The target is FMN reductase from Thermodesulfobacteriota, possibly a single domain of the protein.

Target sequence: MKICTLLGSAKKKGNTGTALGWIEAELESLGHEVARIHLNNTSIHGCLGCAKCRENPDEIACVQKDEALDVMERMILSDGVLFASPIYFWGFPAQMKLLIDRCFSLVTNYHKPGHTSLMEGKRVGLLVTGGDAFEQNAEGMFTAFERFADFLLARKQGGLYLAGCSDPSAFSDVEKEKAVALARSLVG

Starting nanobody, numbered sequentially along the chain: QVQLQESGGGLVQPGGSLRLSCSASGSGERIIPMGWYRQALGKQRELVANIFTGGLADYIDSVKGRFTISRDNAKNMVYLQMNSLKPEDTAVYFCNAVARSLANRRKINEYWGQGTQVTVSS

Predicted complex (target, then binder):
Amino acid sequence: MKICTLLGSAKKKGNTGTALGWIEAELESLGHEVARIHLNNTSIHGCLGCAKCRENPDEIACVQKDEALDVMERMILSDGVLFASPIYFWGFPAQMKLLIDRCFSLVTNYHKPGHTSLMEGKRVGLLVTGGDAFEQNAEGMFTAFERFADFLLARKQGGLYLAGCSDPSAFSDVEKEKAVALARSLVG
Amino acid sequence: QVQLQESGGGLVQPGGSLRLSCSASGSGERIIPMGWYRQALGKQRELVANIFTGGLADYIDSVKGRFTISRDNAKNMVYLQMNSLKPEDTAVYFCNAVARSLANRRKINEYWGQGTQVTVSS
Repeated sequence: MKICTLLGSAKKKGNTGTALGWIEAELESLGHEVARIHLNNTSIHGCLGCAKCRENPDEIACVQKDEALDVMERMILSDGVLFASPIYFWGFPAQMKLLIDRCFSLVTNYHKPGHTSLMEGKRVGLLVTGGDAFEQNAEGMFTAFERFADFLLARKQGGLYLAGCSDPSAFSDVEKEKAVALARSLVG
Repeated sequence: QVQLQESGGGLVQPGGSLRLSCSASGSGERIIPMGWYRQALGKQRELVANIFTGGLADYIDSVKGRFTISRDNAKNMVYLQMNSLKPEDTAVYFCNAVARSLANRRKINEYWGQGTQVTVSS
């Protein structure tokens, strides 16, 4: 399969990037093609709320011609997309949320007959890293992702929250095995 | 359907430069990435570079810093500027495009040019 990974952290080699690296290595060992996009290196602006993309359901019709289009084009050419980010303030970091909001342009007729998506049937998964436990911290983020995946008509292939102490050196083989399990779930 | 036509290949000395061009023509499809693959004699075809409609580009490591891919969406053109050429860059270079059907939006088609020879020798 062709797998697109989206890294929403500022650091390439922080906790999120390290855990994502384990997932990518497992996917490659299973014979899948993997391509990472580091969203912090992209120029993506916020959704204007203009609804002009609603006028053309068969393409990505956003009027803003920035790198969000390129990222979304990569997503629709892939068989699966893994969203990987730290948790900031109980939710997605700004750079990841910018992309998520722009994905409104991928879907037509939400809540209506003829609900369609350019992501329909594609596999999606979520990797999140944070300092705190999952409870009273990440539940809302994972619920929001589930709703986003349903909006896209995507196949939900799992999610993983990794609580880190302070840096990647605090991770053990337990976290790595969980990351490997998410990789296998994404393509299973 | 999309048809691709390459140009700009040729013979050049090591350290020289070439610029490849590829034009895309046809209707009924939206071209998403365009790019270049190459095939040396007796080897498998390999990706060199590709570029998406907004300018996001990928390169293989062996050409980074020497090759630059660019795209003119209005003309449906893609270009590969090849600098500091080496004998190991000798290959047939193929233009590639991936397109989505406008009539069946889930149908993805891949297209190839006929190839253009690049030869780097003293």

All structures and binding effects here are model predictions, and experiments could show something different.

The first mutant changes R to L at position 100 in CDR3, and predicted binding is essentially unchanged from the starting design, which remains the reference. R100 hydrogen-bonds to the backbone of target D58, whereas leucine only grazes target I76 and L118. That hydrogen bond appears dispensable.

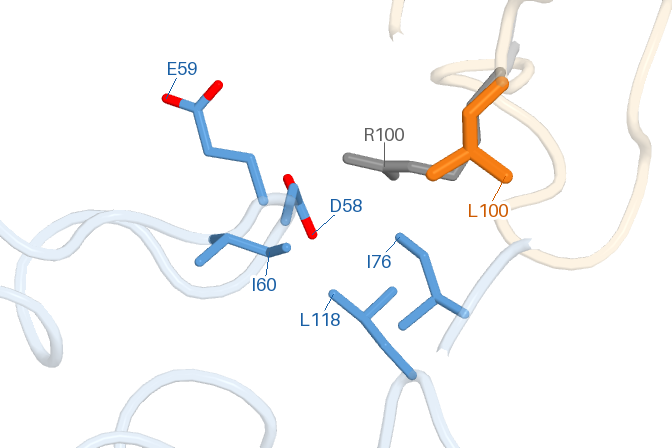
R to L at position 100 near target D58, I76 and L118, with the old side chain gray, the new one orange and target residues blue. Each close-up shows one of several predicted models, with close polar atoms joined by dashes; the text follows the consensus of the predictions, so the two can differ.

Combining F to L at position 52 with D to N at position 58, both in CDR2, makes predicted binding much weaker. In the reference, F52 lies against target D70, E73, R74 and L77, and binder D58 forms a salt bridge with target R74. The mutant has no reliable bound structure, though losing both a broad ring and a complementary charge is a plausible cause.

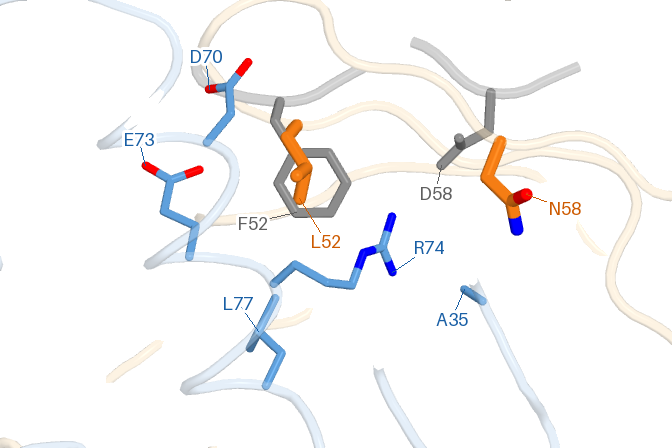
F to L at position 52 and D to N at position 58, with target D70, E73, R74 and L77.

With F to H at position 52 and R to N at position 105, predicted binding is much weaker. The smaller, more polar histidine replaces the ring that rests on the target helix. Asparagine shortens a CDR3 side chain that reaches target S117 and L118 and hydrogen-bonds to the S117 backbone. The mutant cannot be placed with confidence, and the two effects cannot be separated.

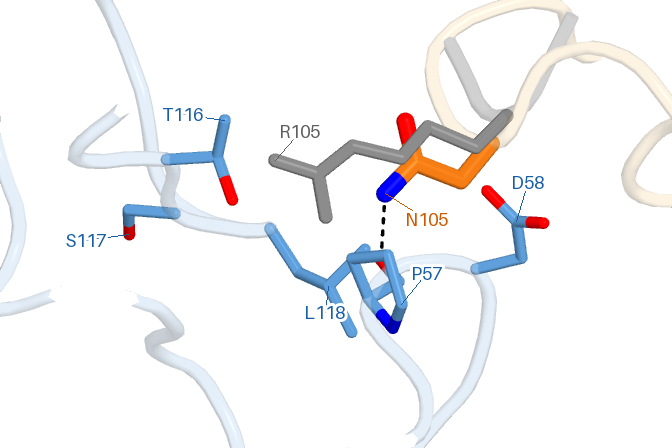
R to N at position 105, with target S117 and L118.

F to L at position 52, on its own, gives weaker predicted binding. The bound arrangement is uncertain, but leucine keeps the hydrophobic character, so the size or flat shape of phenylalanine probably matters. The loss is smaller than when binder D58 is also neutralized, suggesting that the salt bridge to target R74 contributes too.

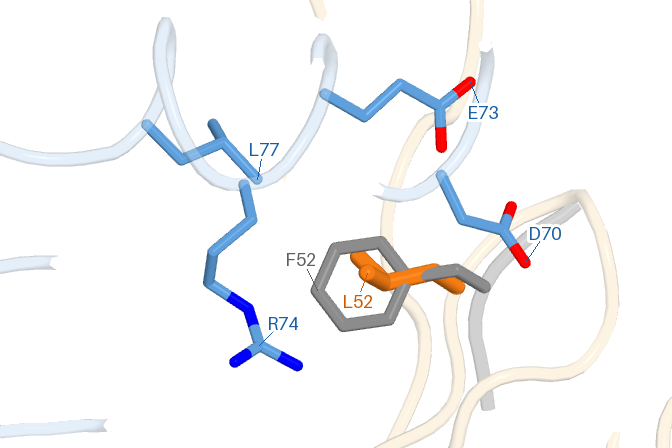
F to L at position 52, with target D70, E73, R74 and L77.

Predicted binding is weaker for D to R at position 58 together with R to K at position 105. The first mutation puts a positive charge where the binder pairs with target R74, which should be repulsive. The second keeps its charge but loses the guanidinium group near target S117. Without a dependable model of the complex, these explanations remain tentative.

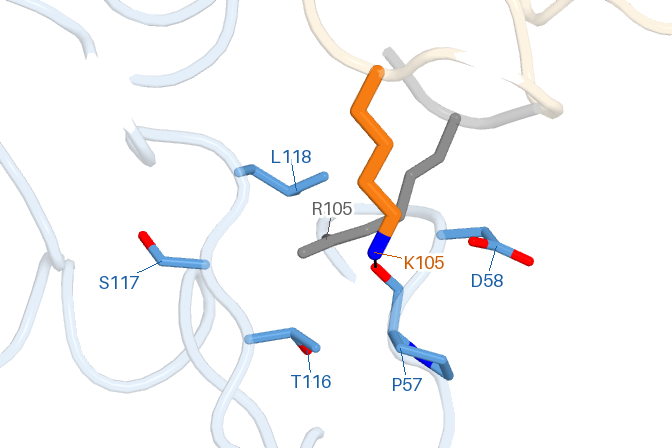
R to K at position 105, with target S117 and L118.

The next mutant carries G to N at position 54 and R to K at position 105, and its predicted binding is much weaker. In the reference, the backbone of binder G54 in CDR2 hydrogen-bonds to target D70. No trustworthy binding mode emerges to show how asparagine affects this bond, and neither mutation can be singled out.

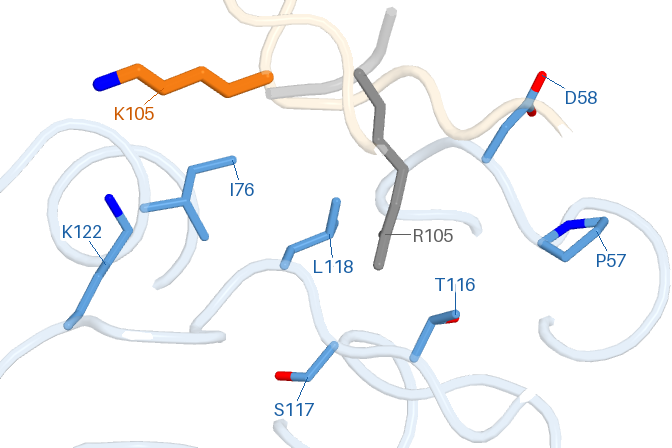
R to K at position 105, with target T116, S117 and L118.

L to M at position 56 and L to I at position 102 together make predicted binding stronger, and this mutant becomes the reference. In CDR2, M56 keeps leucine's packing and backbone hydrogen bond with target D70 and also reaches target E67. In CDR3, I102 rests against target D58, where leucine had no persistent contact. Either added contact could account for the gain.

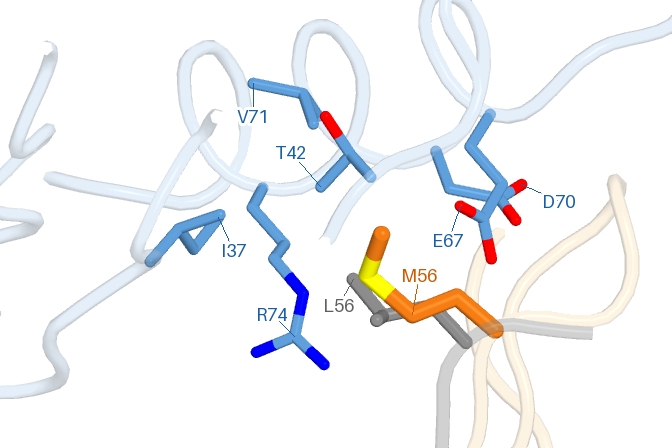
L to M at position 56, with target E67 and D70.

Changing R to N at position 30 in CDR1 weakens predicted binding. The salt bridge to target E59 gives way to a hydrogen bond with the backbone of target D58, and binder T53 loses its packing on target L69. A short, neutral side chain seems a poor substitute for a positive charge beside this acidic loop.

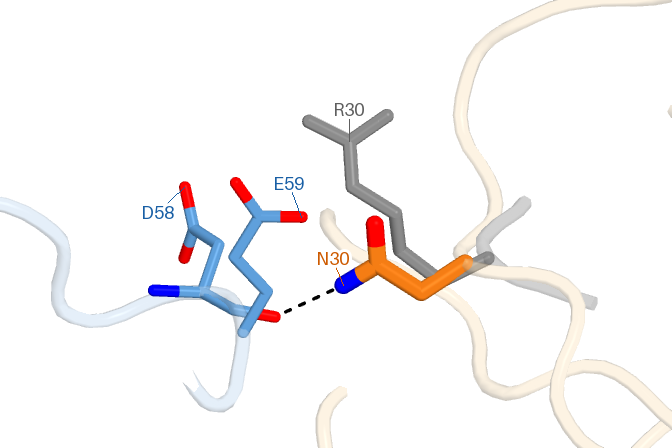
R to N at position 30, with target D58 and E59.

For G to M at position 54, predicted binding is stronger, and the mutation is carried into the reference. The backbone hydrogen bond to target D70 persists, while the new side chain lies along target K65, D66, L69 and D70, probably covering surface that glycine left open. Other contacts shift as well. Binder T53 trades its contacts with target L69 and E73 for a backbone hydrogen bond to D70, binder M56 reaches target V71, and binder R100 forms a salt bridge with target E73.

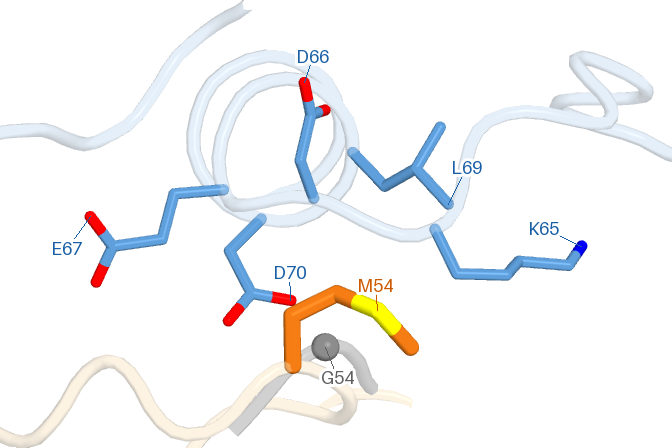
G to M at position 54, with target K65, D66, L69 and D70.

G to P at position 55, paired with N to V at position 104, results in weaker predicted binding. Proline has no backbone NH, and the hydrogen bond from binder G55 to target D70 disappears. Position 104 makes no lasting contact in either form, although neighboring binder R105 and R106 move from target L118 and E120 toward target D58 and P57. Proline is the likelier cause, even though binder T53 gains a hydrogen bond to D70.

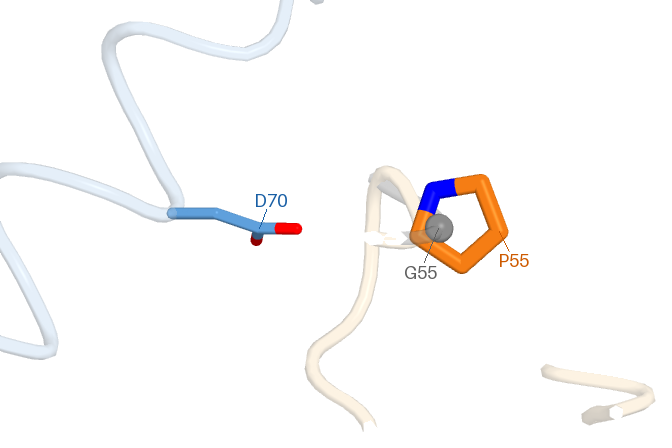
G to P at position 55, with target D70.

I to M at position 32 with M to H at position 54 leaves predicted binding about the same, and the reference is retained. In CDR1, M32 covers target E73 and L77 as isoleucine does. H54 gives up target K65 and D66 but keeps L69 and D70 and adds a side-chain hydrogen bond to D70. Around target E73, binder T53 regains its hydrogen bonds while binder R100 loses its salt bridge. The gains and losses may roughly cancel.

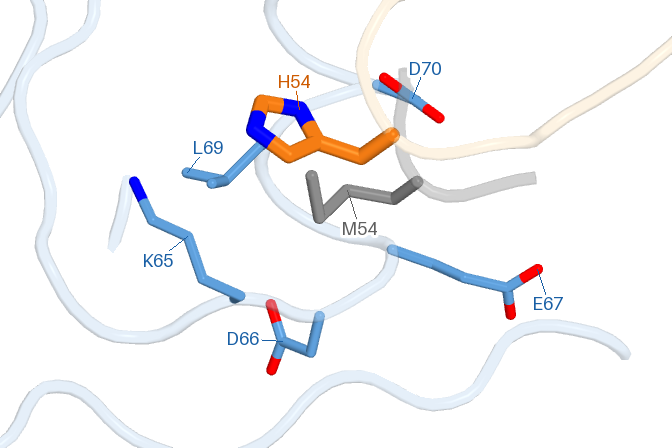
M to H at position 54, with target K65, D66, L69 and D70.

Predicted binding becomes much weaker with M to W at position 56 and R to K at position 100. Tryptophan leaves target E67 for I37 and T42 while keeping D70 and V71. Lysine contacts target D58 and L118 in place of the salt bridge to E73. Binder F52 and M54 also lose target L77 and D66, respectively. The bulky ring may displace CDR2, but similar losses accompany the preceding mutant, so the contacts do not explain the size of the drop.

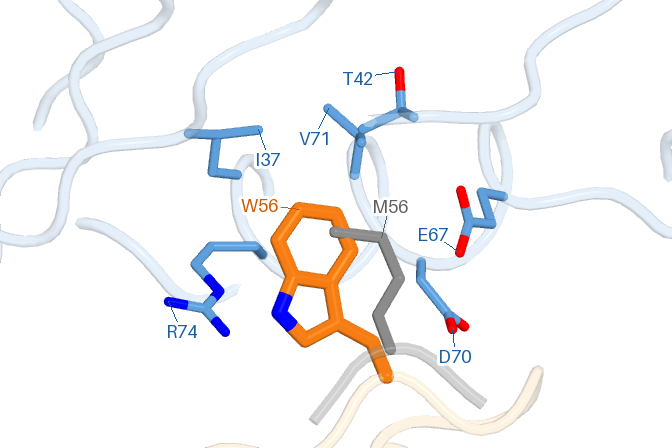
M to W at position 56, with target I37, T42, E67, D70 and V71.

A mutant with P to L at position 33 and R to L at position 100 shows stronger predicted binding and becomes the reference. Like proline, L33 in CDR1 contacts target L77, while L100 exchanges the salt bridge to target E73 for packing on target L118. Binder I32 gains target I76 and binder T53 regains target L69, although binder M56 loses target E67 and V71. Better coverage of hydrophobic surface may explain the gain. The position 100 mutation was neutral alone, but in a different background, so the credit cannot be assigned.

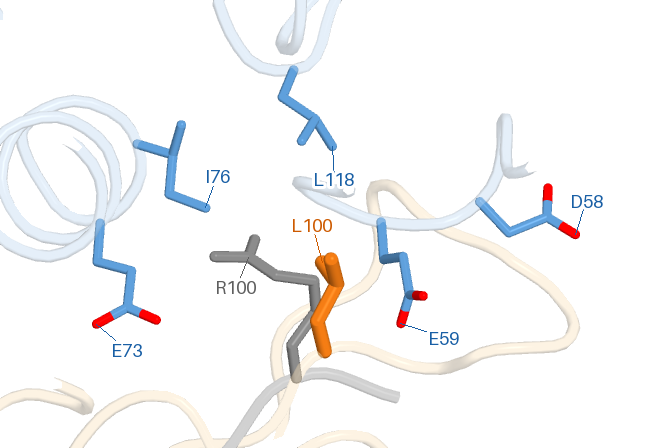
R to L at position 100, with target E73, I76 and L118.

M to I at position 56 makes predicted binding weaker. Both residues pack against target D70 and keep the backbone hydrogen bond to it, but methionine now reaches target I37, whereas isoleucine touches E67. A long, flexible side chain may fit here better than one branched close to the backbone.

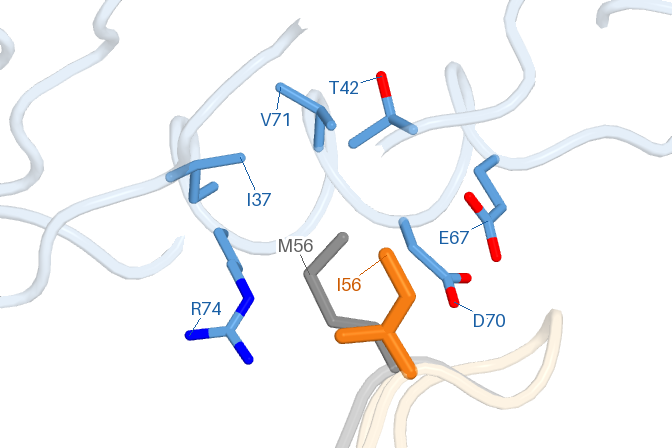
M to I at position 56, with target I37, E67 and D70.

When I to S at position 32 accompanies R to Y at position 105, predicted binding is much weaker. Serine hydrogen-bonds to target E73 but gives up isoleucine's packing on E73, I76 and L77. Tyrosine keeps target L118 and adds E59, while binder R30 loses its salt bridge to that same glutamate and binder T53 loses contacts with target L69 and E73. Both the uncovered hydrophobic patch and the broken charge pair probably contribute.

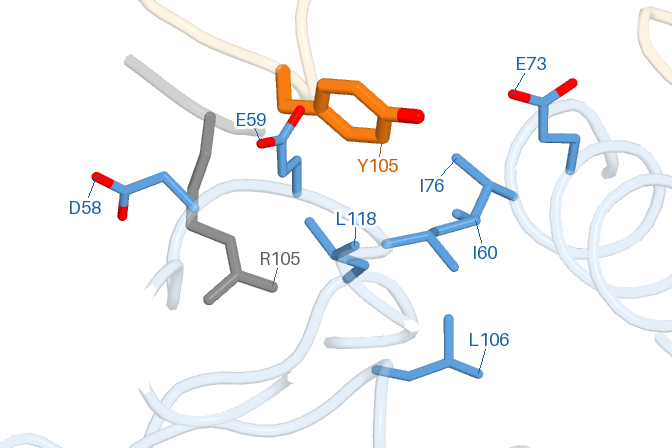
R to Y at position 105, with target E59 and L118.

Combining M to I at position 56 with L to Q at position 100 leads to much weaker predicted binding. I56 again swaps target I37 for E67. Q100 only brushes target I60 and L118, and binder I32 loses target I76. The drop exceeds that for isoleucine alone, suggesting that glutamine fits this hydrophobic patch less well than leucine.

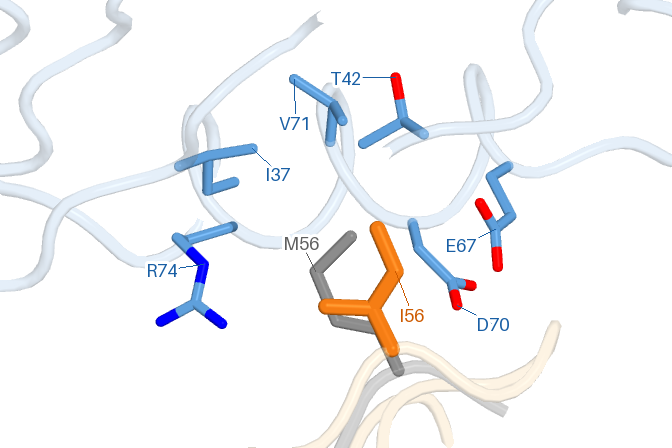
M to I at position 56, with target I37, E67 and D70.

D to E at position 58 has no clear effect on predicted binding, and the reference keeps aspartate. Both side chains form a salt bridge with target R74, so the charge appears to matter more than the length.

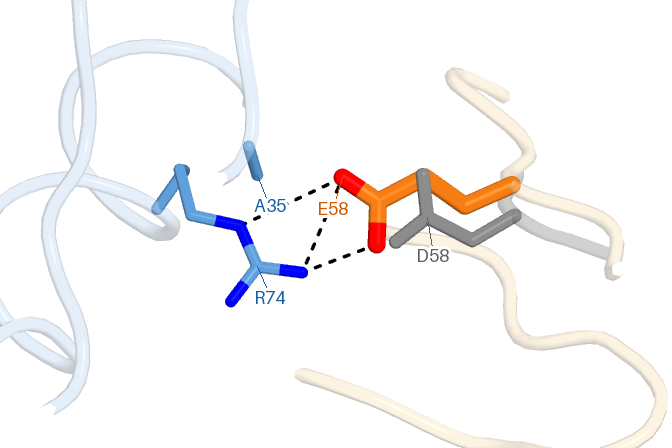
D to E at position 58, with target R74.

With F to Y at position 52 and R to I at position 105, predicted binding is weaker. Tyrosine rests on target D70, E73 and R74 just as phenylalanine does, while isoleucine loses arginine's packing on target L118 and finds no stable partner. This points toward position 105, although a cost from the added hydroxyl cannot be excluded.

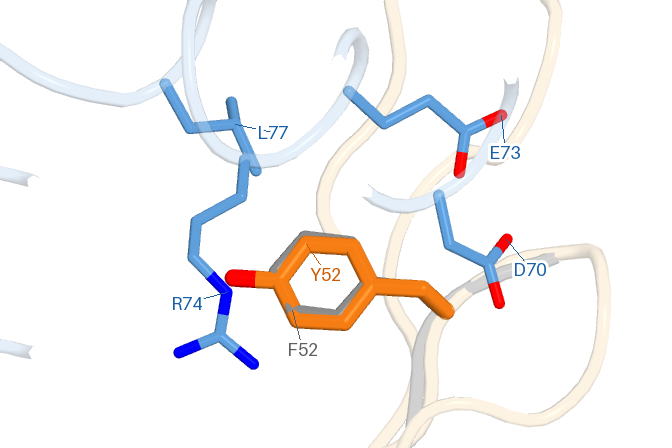
F to Y at position 52, with target D70, E73 and R74.

The best design carries P to L at position 33, G to M at position 54, L to M at position 56, R to L at position 100 and L to I at position 102. Its predicted binding is much stronger than that of the starting nanobody, and its interface is modelled with confidence.

Final sequence: QVQLQESGGGLVQPGGSLRLSCSASGSGERIILMGWYRQALGKQRELVANIFTMGMADYIDSVKGRFTISRDNAKNMVYLQMNSLKPEDTAVYFCNAVALSIANRRKINEYWGQGTQVTVSS

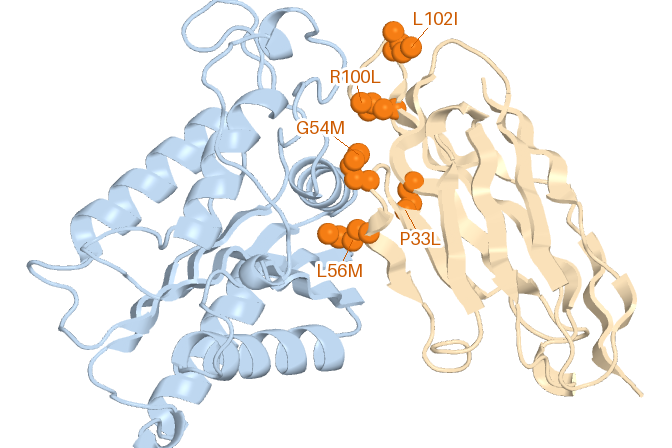
The final complex, with the target pale blue, the binder pale orange and the side chains that differ from the start as orange spheres.

The predictions favor a binder that holds CDR2 against the target helix bearing D70, E73 and R74. This calls for phenylalanine at binder position 52 and backbone hydrogen bonds from positions 53 to 56 to target D70, with glycine kept at 55. Methionine suits positions 54 and 56, and histidine appears tolerated at 54. Hydrophobic side chains at binder positions 32, 33, 98, 100 and 108 cover target I76, L77 and L118, and the long R105 also reaches L118. Complementary charges complete the interface: binder R30 with target E59, an acidic residue at binder position 58 with target R74, and binder R106 with target E120, a pairing not tested directly.

The predictions disfavor leucine at binder position 52, isoleucine at 56 and asparagine at 30. On the less direct evidence of paired mutations, they also argue against proline at 55, tryptophan at 56, serine at 32, glutamine at 100, removing the negative charge at 58 and replacing R105.